The target was a DNA-binding transcriptional regulator of the MltR family, from Enterobacterales. The site was a largely helical surface mixing charged, polar and hydrophobic side chains, and the binder was a nanobody (VHH).

Target sequence: MTVFTEDQVLEMLSGQTNLNDFLHAANAILLSGIKQFLPHLFINNDEDIREFAVKPLLAKSGPLDSIDVSLRLIYALGKIKKPVYADILLFSQLDEHLKAGAEIVEFHEETAYEFIQNLSCVTDNTLMFQSVEKMKFAGFETFSKARYGNLVRTALSLAVTDLLKELTYECDADH

Starting nanobody: DVQLVESGGGLVQPGGSLRLSCAASESISSLYAMAWYRQGPGEQRELVAVIRAHGSPYYADSVKGRFTISRDNAKNMVYLLMSNLRPEDTAVYYCNRSASNPWGQGTQVTVSS

A model of the two together, with the target as the first chain:
Amino acid sequence: MTVFTEDQVLEMLSGQTNLNDFLHAANAILLSGIKQFLPHLFINNDEDIREFAVKPLLAKSGPLDSIDVSLRLIYALGKIKKPVYADILLFSQLDEHLKAGAEIVEFHEETAYEFIQNLSCVTDNTLMFQSVEKMKFAGFETFSKARYGNLVRTALSLAVTDLLKELTYECDADH
Amino acid sequence: DVQLVESGGGLVQPGGSLRLSCAASESISSLYAMAWYRQGPGEQRELVAVIRAHGSPYYADSVKGRFTISRDNAKNMVYLLMSNLRPEDTAVYYCNRSASNPWGQGTQVTVSS
């Protein structure tokens, strides 16, 4: 069972001290949500289809063990809307970009702010986004960087929880 | 470094329209949103609108329904179409990627009766 509650996601992400580690954790959480969603796209009442087609597609190192490929499939089938698709893809792309680099990026740095602006799920959270904007334009002192960084991490953590809600398949739910 | 040059400002009457342009010196990657900011006399800079890399817009409440942001990645251009302008829209308007230095010179918009 890999369904994460909102509290579990926030706890897992609150311990991340830089953007690099945060994105790695966030993308693992999002991939888990995708992998929980994917089986519901297939015919599951035929044992041969499950065993010889579905299981190999979903296996570790299989063709759907990738955010990029799986997300495109989910989007092409009309199961998520464009803003959700775009946001999850951006999480994956920035994670890959930072893995290729050598530098540790802190939450208060320019890259994190640029990322937030590009995320619909953050900018649609009007009060949170306005708080980030106000603190960014106020400028930095030593504690201001730390407080701003914590606010950025919080905004991104809430974004991950919102994106996971969009990957919930209602047929499974007791809600 | 990407250089951003704002243009299209001017003096207009209330209710009028203007189209601001932002020219980027090089291609803007798919990892970046682009945004318009403004700074009125004696005020702090504020976000006006964002155009995300994937084309969806965001608008501050004060301009929603009146302003339209767009981008043309082939031309390295970002636009802000301002309609139904009000005196409180008077400001220097800036185009920026990250709400940080370096800022361009901006383009002045003045709305006066």

Structures and outcomes alike were computed rather than measured, with each effect judged by comparing predicted interfaces. Numbering runs sequentially along each chain and follows no antibody scheme.

The starting interface was sparse. The nanobody's Ala33, in CDR1, lay against target Asn118, and Arg52, in CDR2, touched and hydrogen-bonded to target Thr123. Framework Tyr37 hydrogen-bonded to target Gln117, while framework Leu47 and CDR2 Tyr58 rested on target Phe129.

The first candidate changed Ser98 to Glu and Ser100 to His, both in CDR3, and the predicted effect was strongly negative. Neither serine had a steady contact with the target, and with the larger side chains the nanobody could no longer be placed with confidence. A glutamate near target Glu110 and Glu114 might have been repelled, but the two mutations could not be judged separately.

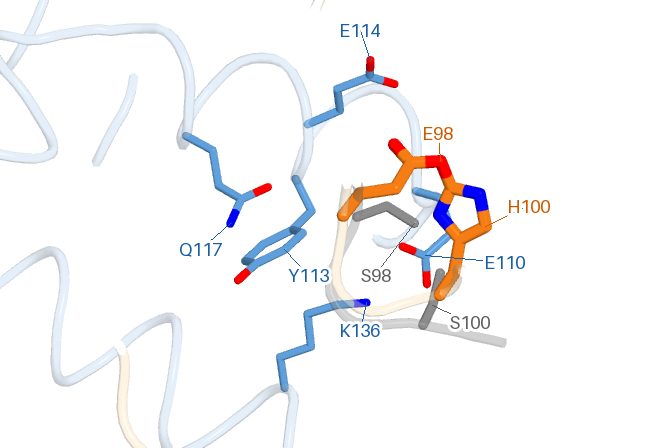
Ser98 to Glu and Ser100 to His near target Glu110, Glu114 and Lys136, with old side chains in gray, new ones in orange and target residues in blue. These views use one predicted model apiece and draw its polar contacts as dashes; a bond that most other predictions lack is treated as absent in the text.

Ser100 to Asp, alone, was predicted to be severely damaging. The serine had no regular partner to lose, and the aspartate variant had no reliable pose, so the contacts did not explain the result. An unfavorable approach to target Glu110 was one possibility.

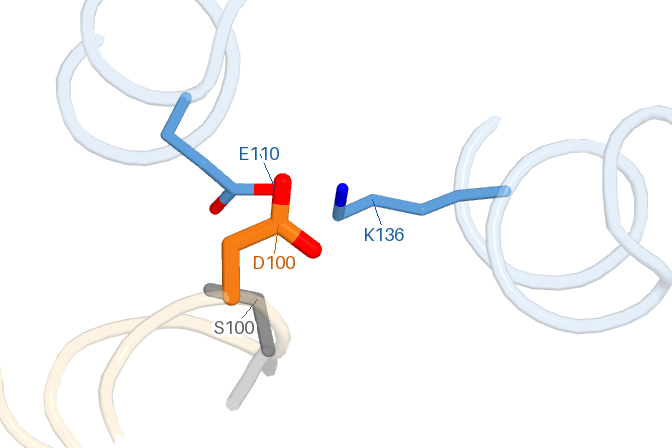
Ser100 to Asp, with target Glu110 and Lys136.

Next came Ala35 to Gln in CDR1 with Val50 to Ser in CDR2, which had a large negative predicted effect. Ala35 had made no consistent contact, Val50 had only grazed target Gln117, and the variant's placement was uncertain. These positions usually lie on neighboring strands of the nanobody's sheet, so making both polar may have disturbed the face it presented.

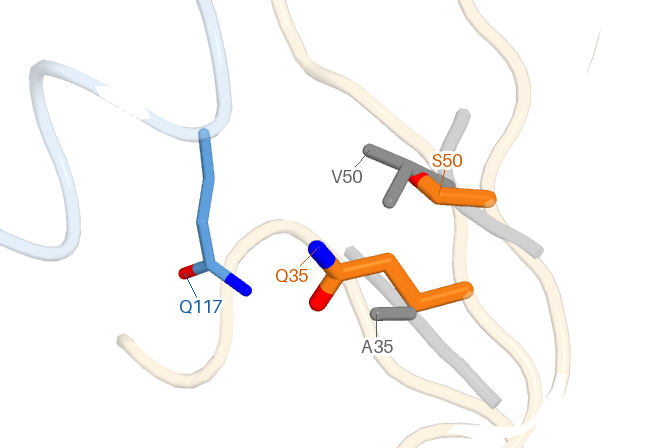
Ala35 to Gln and Val50 to Ser, with target Gln117.

Changing Ala99 to Trp in CDR3 was predicted to be highly damaging. The alanine had not engaged the target steadily, and the tryptophan gave no convincing complex. A bulky indole may simply have lacked room between the loop and the target's helices.

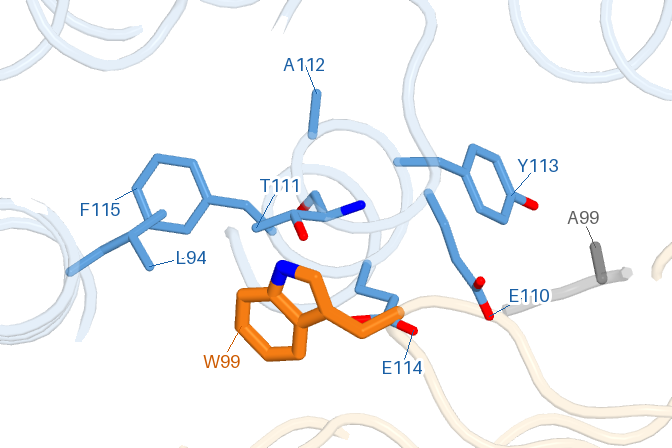
Ala99 to Trp, overlaid on the earlier pose near target Glu110, Tyr113 and Glu114.

For Leu31 to Asp in CDR1, combined with Ser100 to Thr, the predicted effect was sharply negative. Neither original residue had a persistent contact, and the variant found no dependable orientation. The pair traded a hydrophobic side chain for a charge and added a branch in CDR3, but nothing showed which mattered.

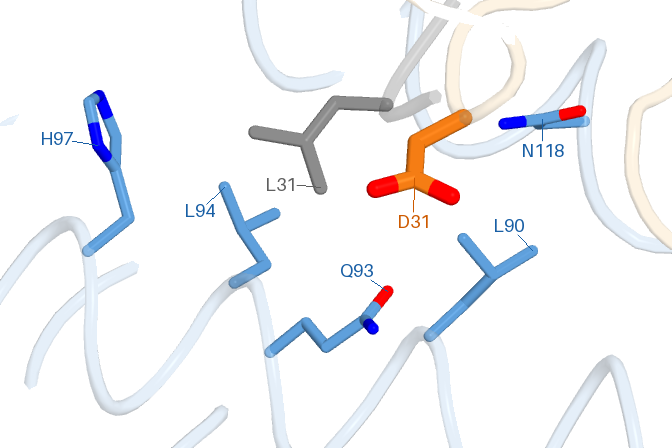
Leu31 to Asp, overlaid on the earlier pose near target Leu90, Gln93, Leu94 and His97.

Ala53 to Ser, in CDR2, was predicted to be advantageous. Where the alanine had no steady partner, the serine made both backbone and side-chain hydrogen bonds with target Asn118. A small hydroxyl suits an asparagine, whose amide can donate and accept. Elsewhere, Leu31 now lay against target Gln93 and His97, and Ser98 hydrogen-bonded to target Glu114, suggesting that a local anchor had helped seat the other loops. This candidate became the current lead.

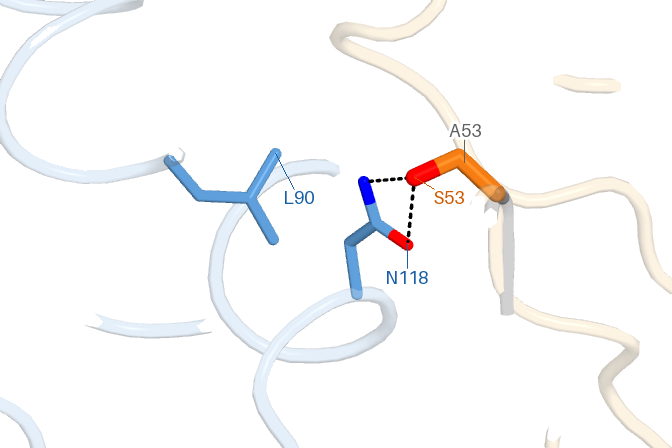
Ala53 to Ser, with target Leu90 and Asn118.

On that background, Arg52 to Ser had a strongly negative predicted effect. The arginine had lain along target Asn118 and Ser120 and hydrogen-bonded to Thr123, whereas the serine variant could not be positioned reliably. Serine is also polar, but it was probably too short to cover this stretch.

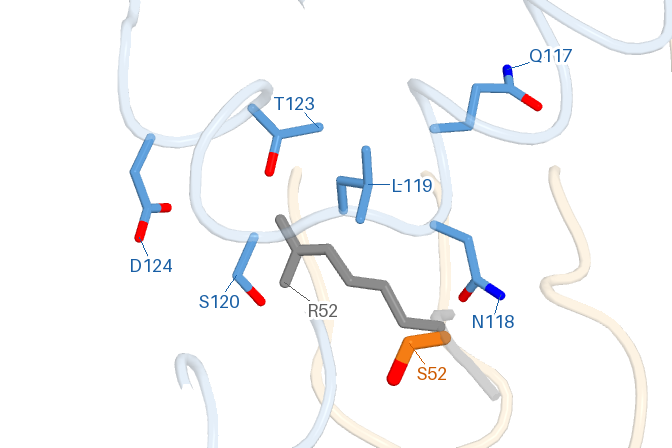
Arg52 to Ser, overlaid on the earlier pose near target Asn118, Ser120 and Thr123.

The CDR3 pair Arg97 to Trp and Ser98 to Asn was predicted to be very damaging. Arg97 had brushed target Glu114 and Gln117, and Ser98 had sat against Glu114 and hydrogen-bonded to it. No trustworthy pose remained afterward. Losing a positive charge beside that glutamate, losing the hydroxyl or adding bulk could each have contributed.

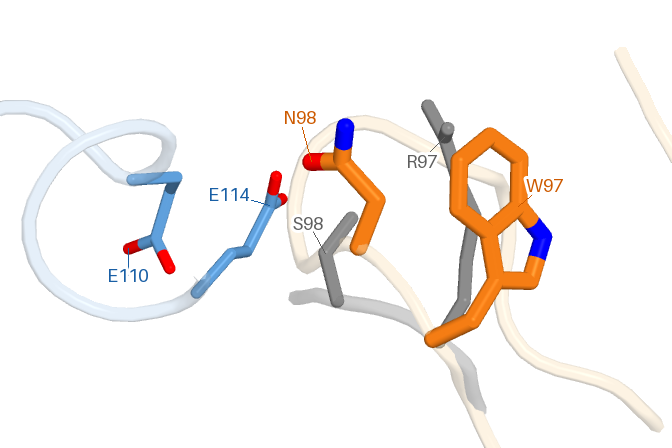
Arg97 to Trp and Ser98 to Asn, overlaid on the earlier pose near target Glu110 and Glu114.

With Tyr32 to Lys in CDR1, the predicted effect was heavily negative. The tyrosine had rested on target Glu114, and the lysine left the complex poorly defined. One might have expected a salt bridge, so the result suggested that the shape of the tyrosine mattered more here than a complementary charge.

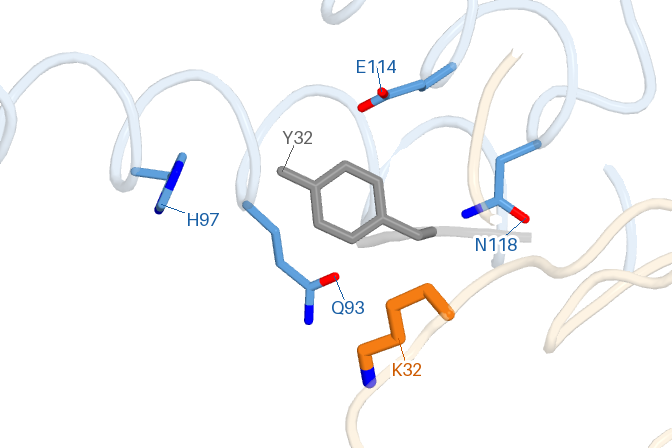
Tyr32 to Lys, overlaid on the earlier pose near target His97, Glu114 and Asn118.

Asn101 to Gly, in CDR3, had a positive predicted effect. Neither residue made steady contact with the target, and the gains appeared just upstream: Ser98 now touched and hydrogen-bonded to target Glu110, and Ala99 formed a backbone hydrogen bond with the same glutamate. Glycine allows backbone angles that most residues disfavor, which plausibly let the loop settle against the helix. The current lead now carried Ser53 and Gly101.

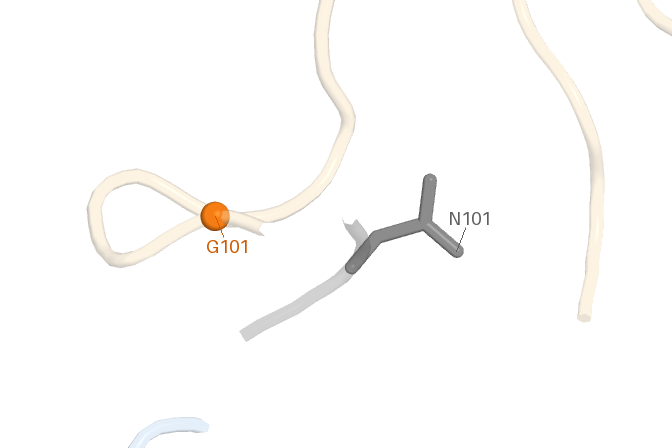
Asn101 to Gly, with the previous nanobody overlaid on the new pose and no target residue close enough to draw.

Ala33 to Ile, together with Ser56 to Arg in CDR2, was predicted to be severely damaging. Ala33 had fitted against target Gln117 and Asn118, while Ser56 had only skimmed target Ser120. With both enlarged, the nanobody had no well-determined position. Crowding seemed likely, although it could not be assigned to either mutation.

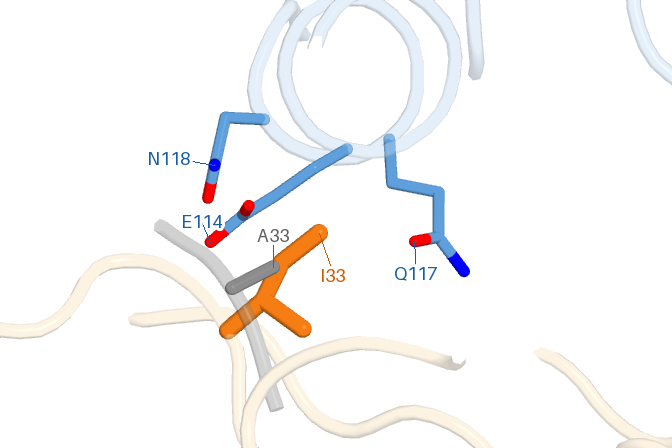
Ala33 to Ile, with target Glu114, Gln117 and Asn118.

Ala33 to Gly, together with Arg52 to His, was predicted to be advantageous. Position 33 exchanged its packing against target Gln117 and Asn118 for a backbone hydrogen bond to Asn118. His52 preserved what the arginine had been doing in the current lead, touching target Asn118 and Ser120 and hydrogen-bonding to Ser120 and Thr123, and it also packed against Thr123. Leu31 additionally reached target Leu94. Removing a methyl and using a compact polar ring may have allowed a closer approach, though neither mutation was tested alone. Both were carried forward in the current lead.

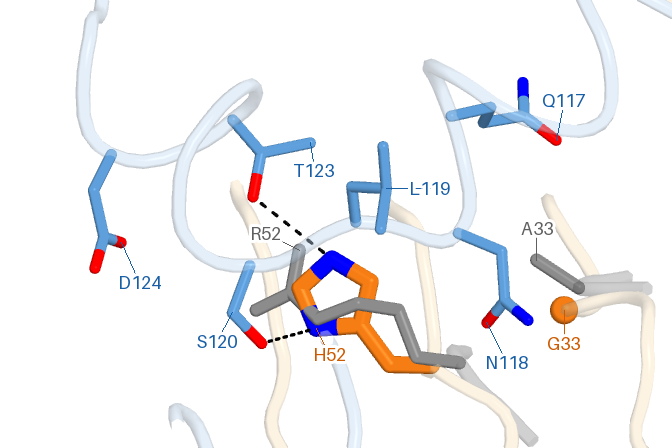
Ala33 to Gly and Arg52 to His, with target Gln117, Asn118, Ser120 and Thr123.

Ser100 to Asp was then tried on this background, and its predicted effect was strongly negative. By now the serine lay against target Glu110 and hydrogen-bonded to both Glu110 and Lys136, while the aspartate variant yielded no credible pose. A neutral hydroxyl can serve an acid and a base at once, but a carboxylate would probably repel the glutamate. That reading also fitted the earlier result for this mutation.

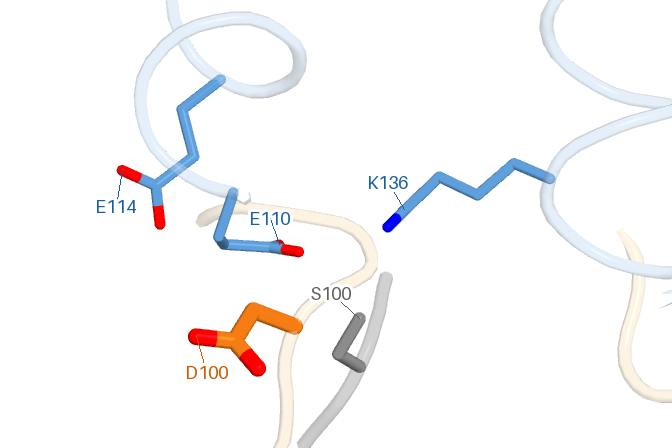
Ser100 to Asp, overlaid on the earlier pose near target Glu110, Glu114 and Lys136.

The candidate carrying Ala99 to Pro was predicted to be highly damaging. The alanine had nestled among target Tyr113, Lys136 and Phe137, and with proline the arrangement became uncertain. Taken with the tryptophan result, this suggested a need for a small side chain on an unconstrained backbone.

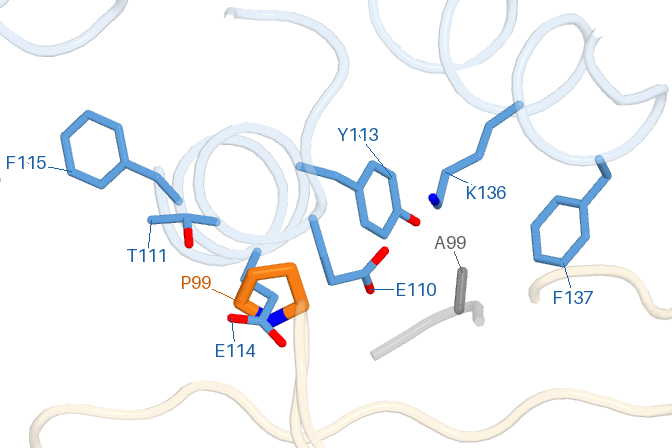
Ala99 to Pro, overlaid on the earlier pose near target Tyr113, Lys136 and Phe137.

Reverting Ser53 to Ala had a large negative predicted effect. The serine had retained its hydrogen bonds to target Asn118, and without its hydroxyl the nanobody could not be confidently placed. The intervening mutations had apparently not made this anchor dispensable.

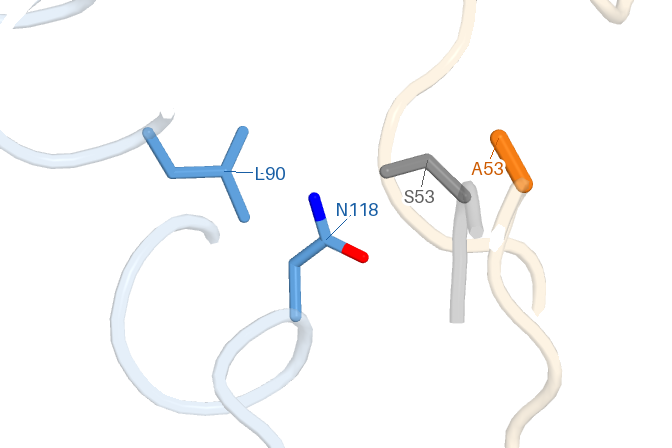
Ser53 to Ala, overlaid on the earlier pose near target Leu90 and Asn118.

Tyr32 to Trp was predicted to be very damaging. The tryptophan kept the tyrosine's contact with target Glu114 and extended to Phe115 and Asn118. Its neighbor Leu31, however, lost its packing against target Leu94 and His97 and its backbone hydrogen bond to Asn118. The larger ring seemed to have gained its contacts by displacing a more valuable part of CDR1.

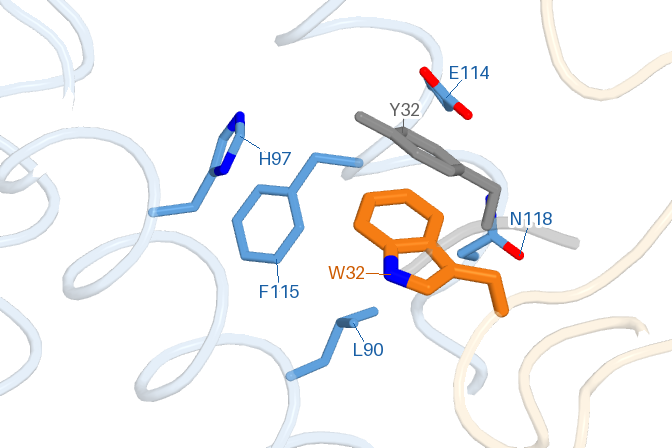
Tyr32 to Trp, with target His97, Glu114, Phe115 and Asn118.

For Ser98 to His, the predicted effect was sharply negative. The serine had hydrogen-bonded to target Glu110 while touching Glu114, and the histidine variant had no secure pose. Every larger replacement here had fared badly, consistent with a tight space, although only histidine was tested by itself.

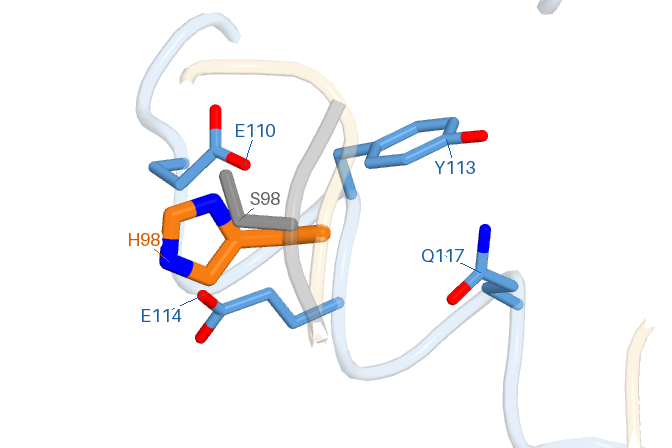
Ser98 to His, overlaid on the earlier pose near target Glu110, Tyr113 and Glu114.

Gly33 to Pro was predicted to be severely damaging. The glycine had hydrogen-bonded to target Asn118 through its backbone, and proline left no clearly defined complex. Proline lacks an amide hydrogen, restricts the backbone and adds bulk, any of which could have spoiled so close an approach.

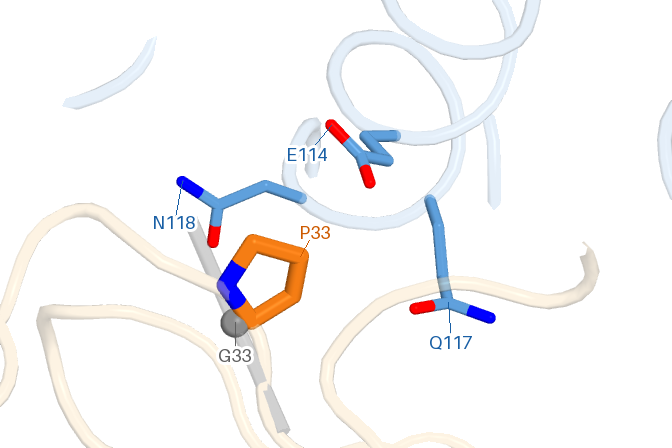
Gly33 to Pro, overlaid on the earlier pose near target Glu114, Gln117 and Asn118.

The best design overall combined Ala33 to Gly, Arg52 to His, Ala53 to Ser and Asn101 to Gly. Relative to the start, the predicted effect was strongly positive, and the interface was modelled with confidence.

Final nanobody: DVQLVESGGGLVQPGGSLRLSCAASESISSLYGMAWYRQGPGEQRELVAVIHSHGSPYYADSVKGRFTISRDNAKNMVYLLMSNLRPEDTAVYYCNRSASGPWGQGTQVTVSS

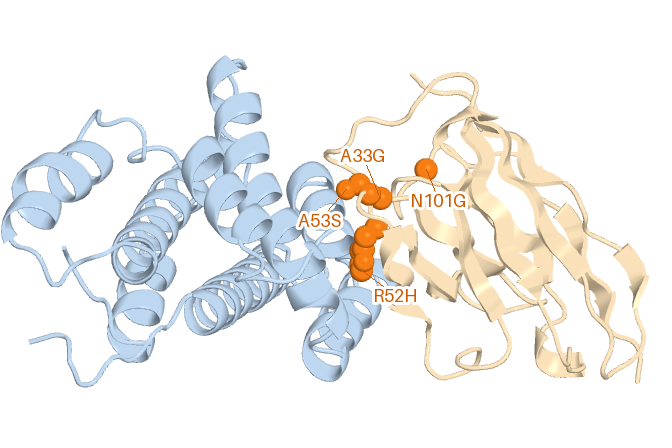
The whole final complex, with the target in pale blue, the nanobody in pale orange and the side chains that differ from the start as orange spheres.

What the predictions favored was a close, hydrogen-bonded fit around target Asn118, Ser120 and Thr123. On the nanobody, this meant very little bulk at position 33, a small hydroxyl at 53, and a polar side chain with more reach than serine at 52, either histidine or arginine. His54 and Ser56 also hydrogen-bonded to target Ser120. Alongside, the hydrophobic Leu31 covered target Gln93, Leu94 and His97, and tyrosine was preferred at 32 over lysine or tryptophan.

In CDR3, the predictions favored small residues: serines at 98 and 100 to bond with target Glu110, alanine at 99 against target Tyr113 and Phe137, and glycine at 101, probably for the shape of the loop. Arg97 supplied a salt bridge to target Glu114. Tyr37, Arg45, Leu47 and Tyr58 together covered target Phe129 and Phe137, though these nanobody positions were never varied. The changes to avoid, on this computed evidence, were extra bulk at 32, 98 or 99, proline at 33 or 99, an acid at 100, and loss of the hydroxyl at 53.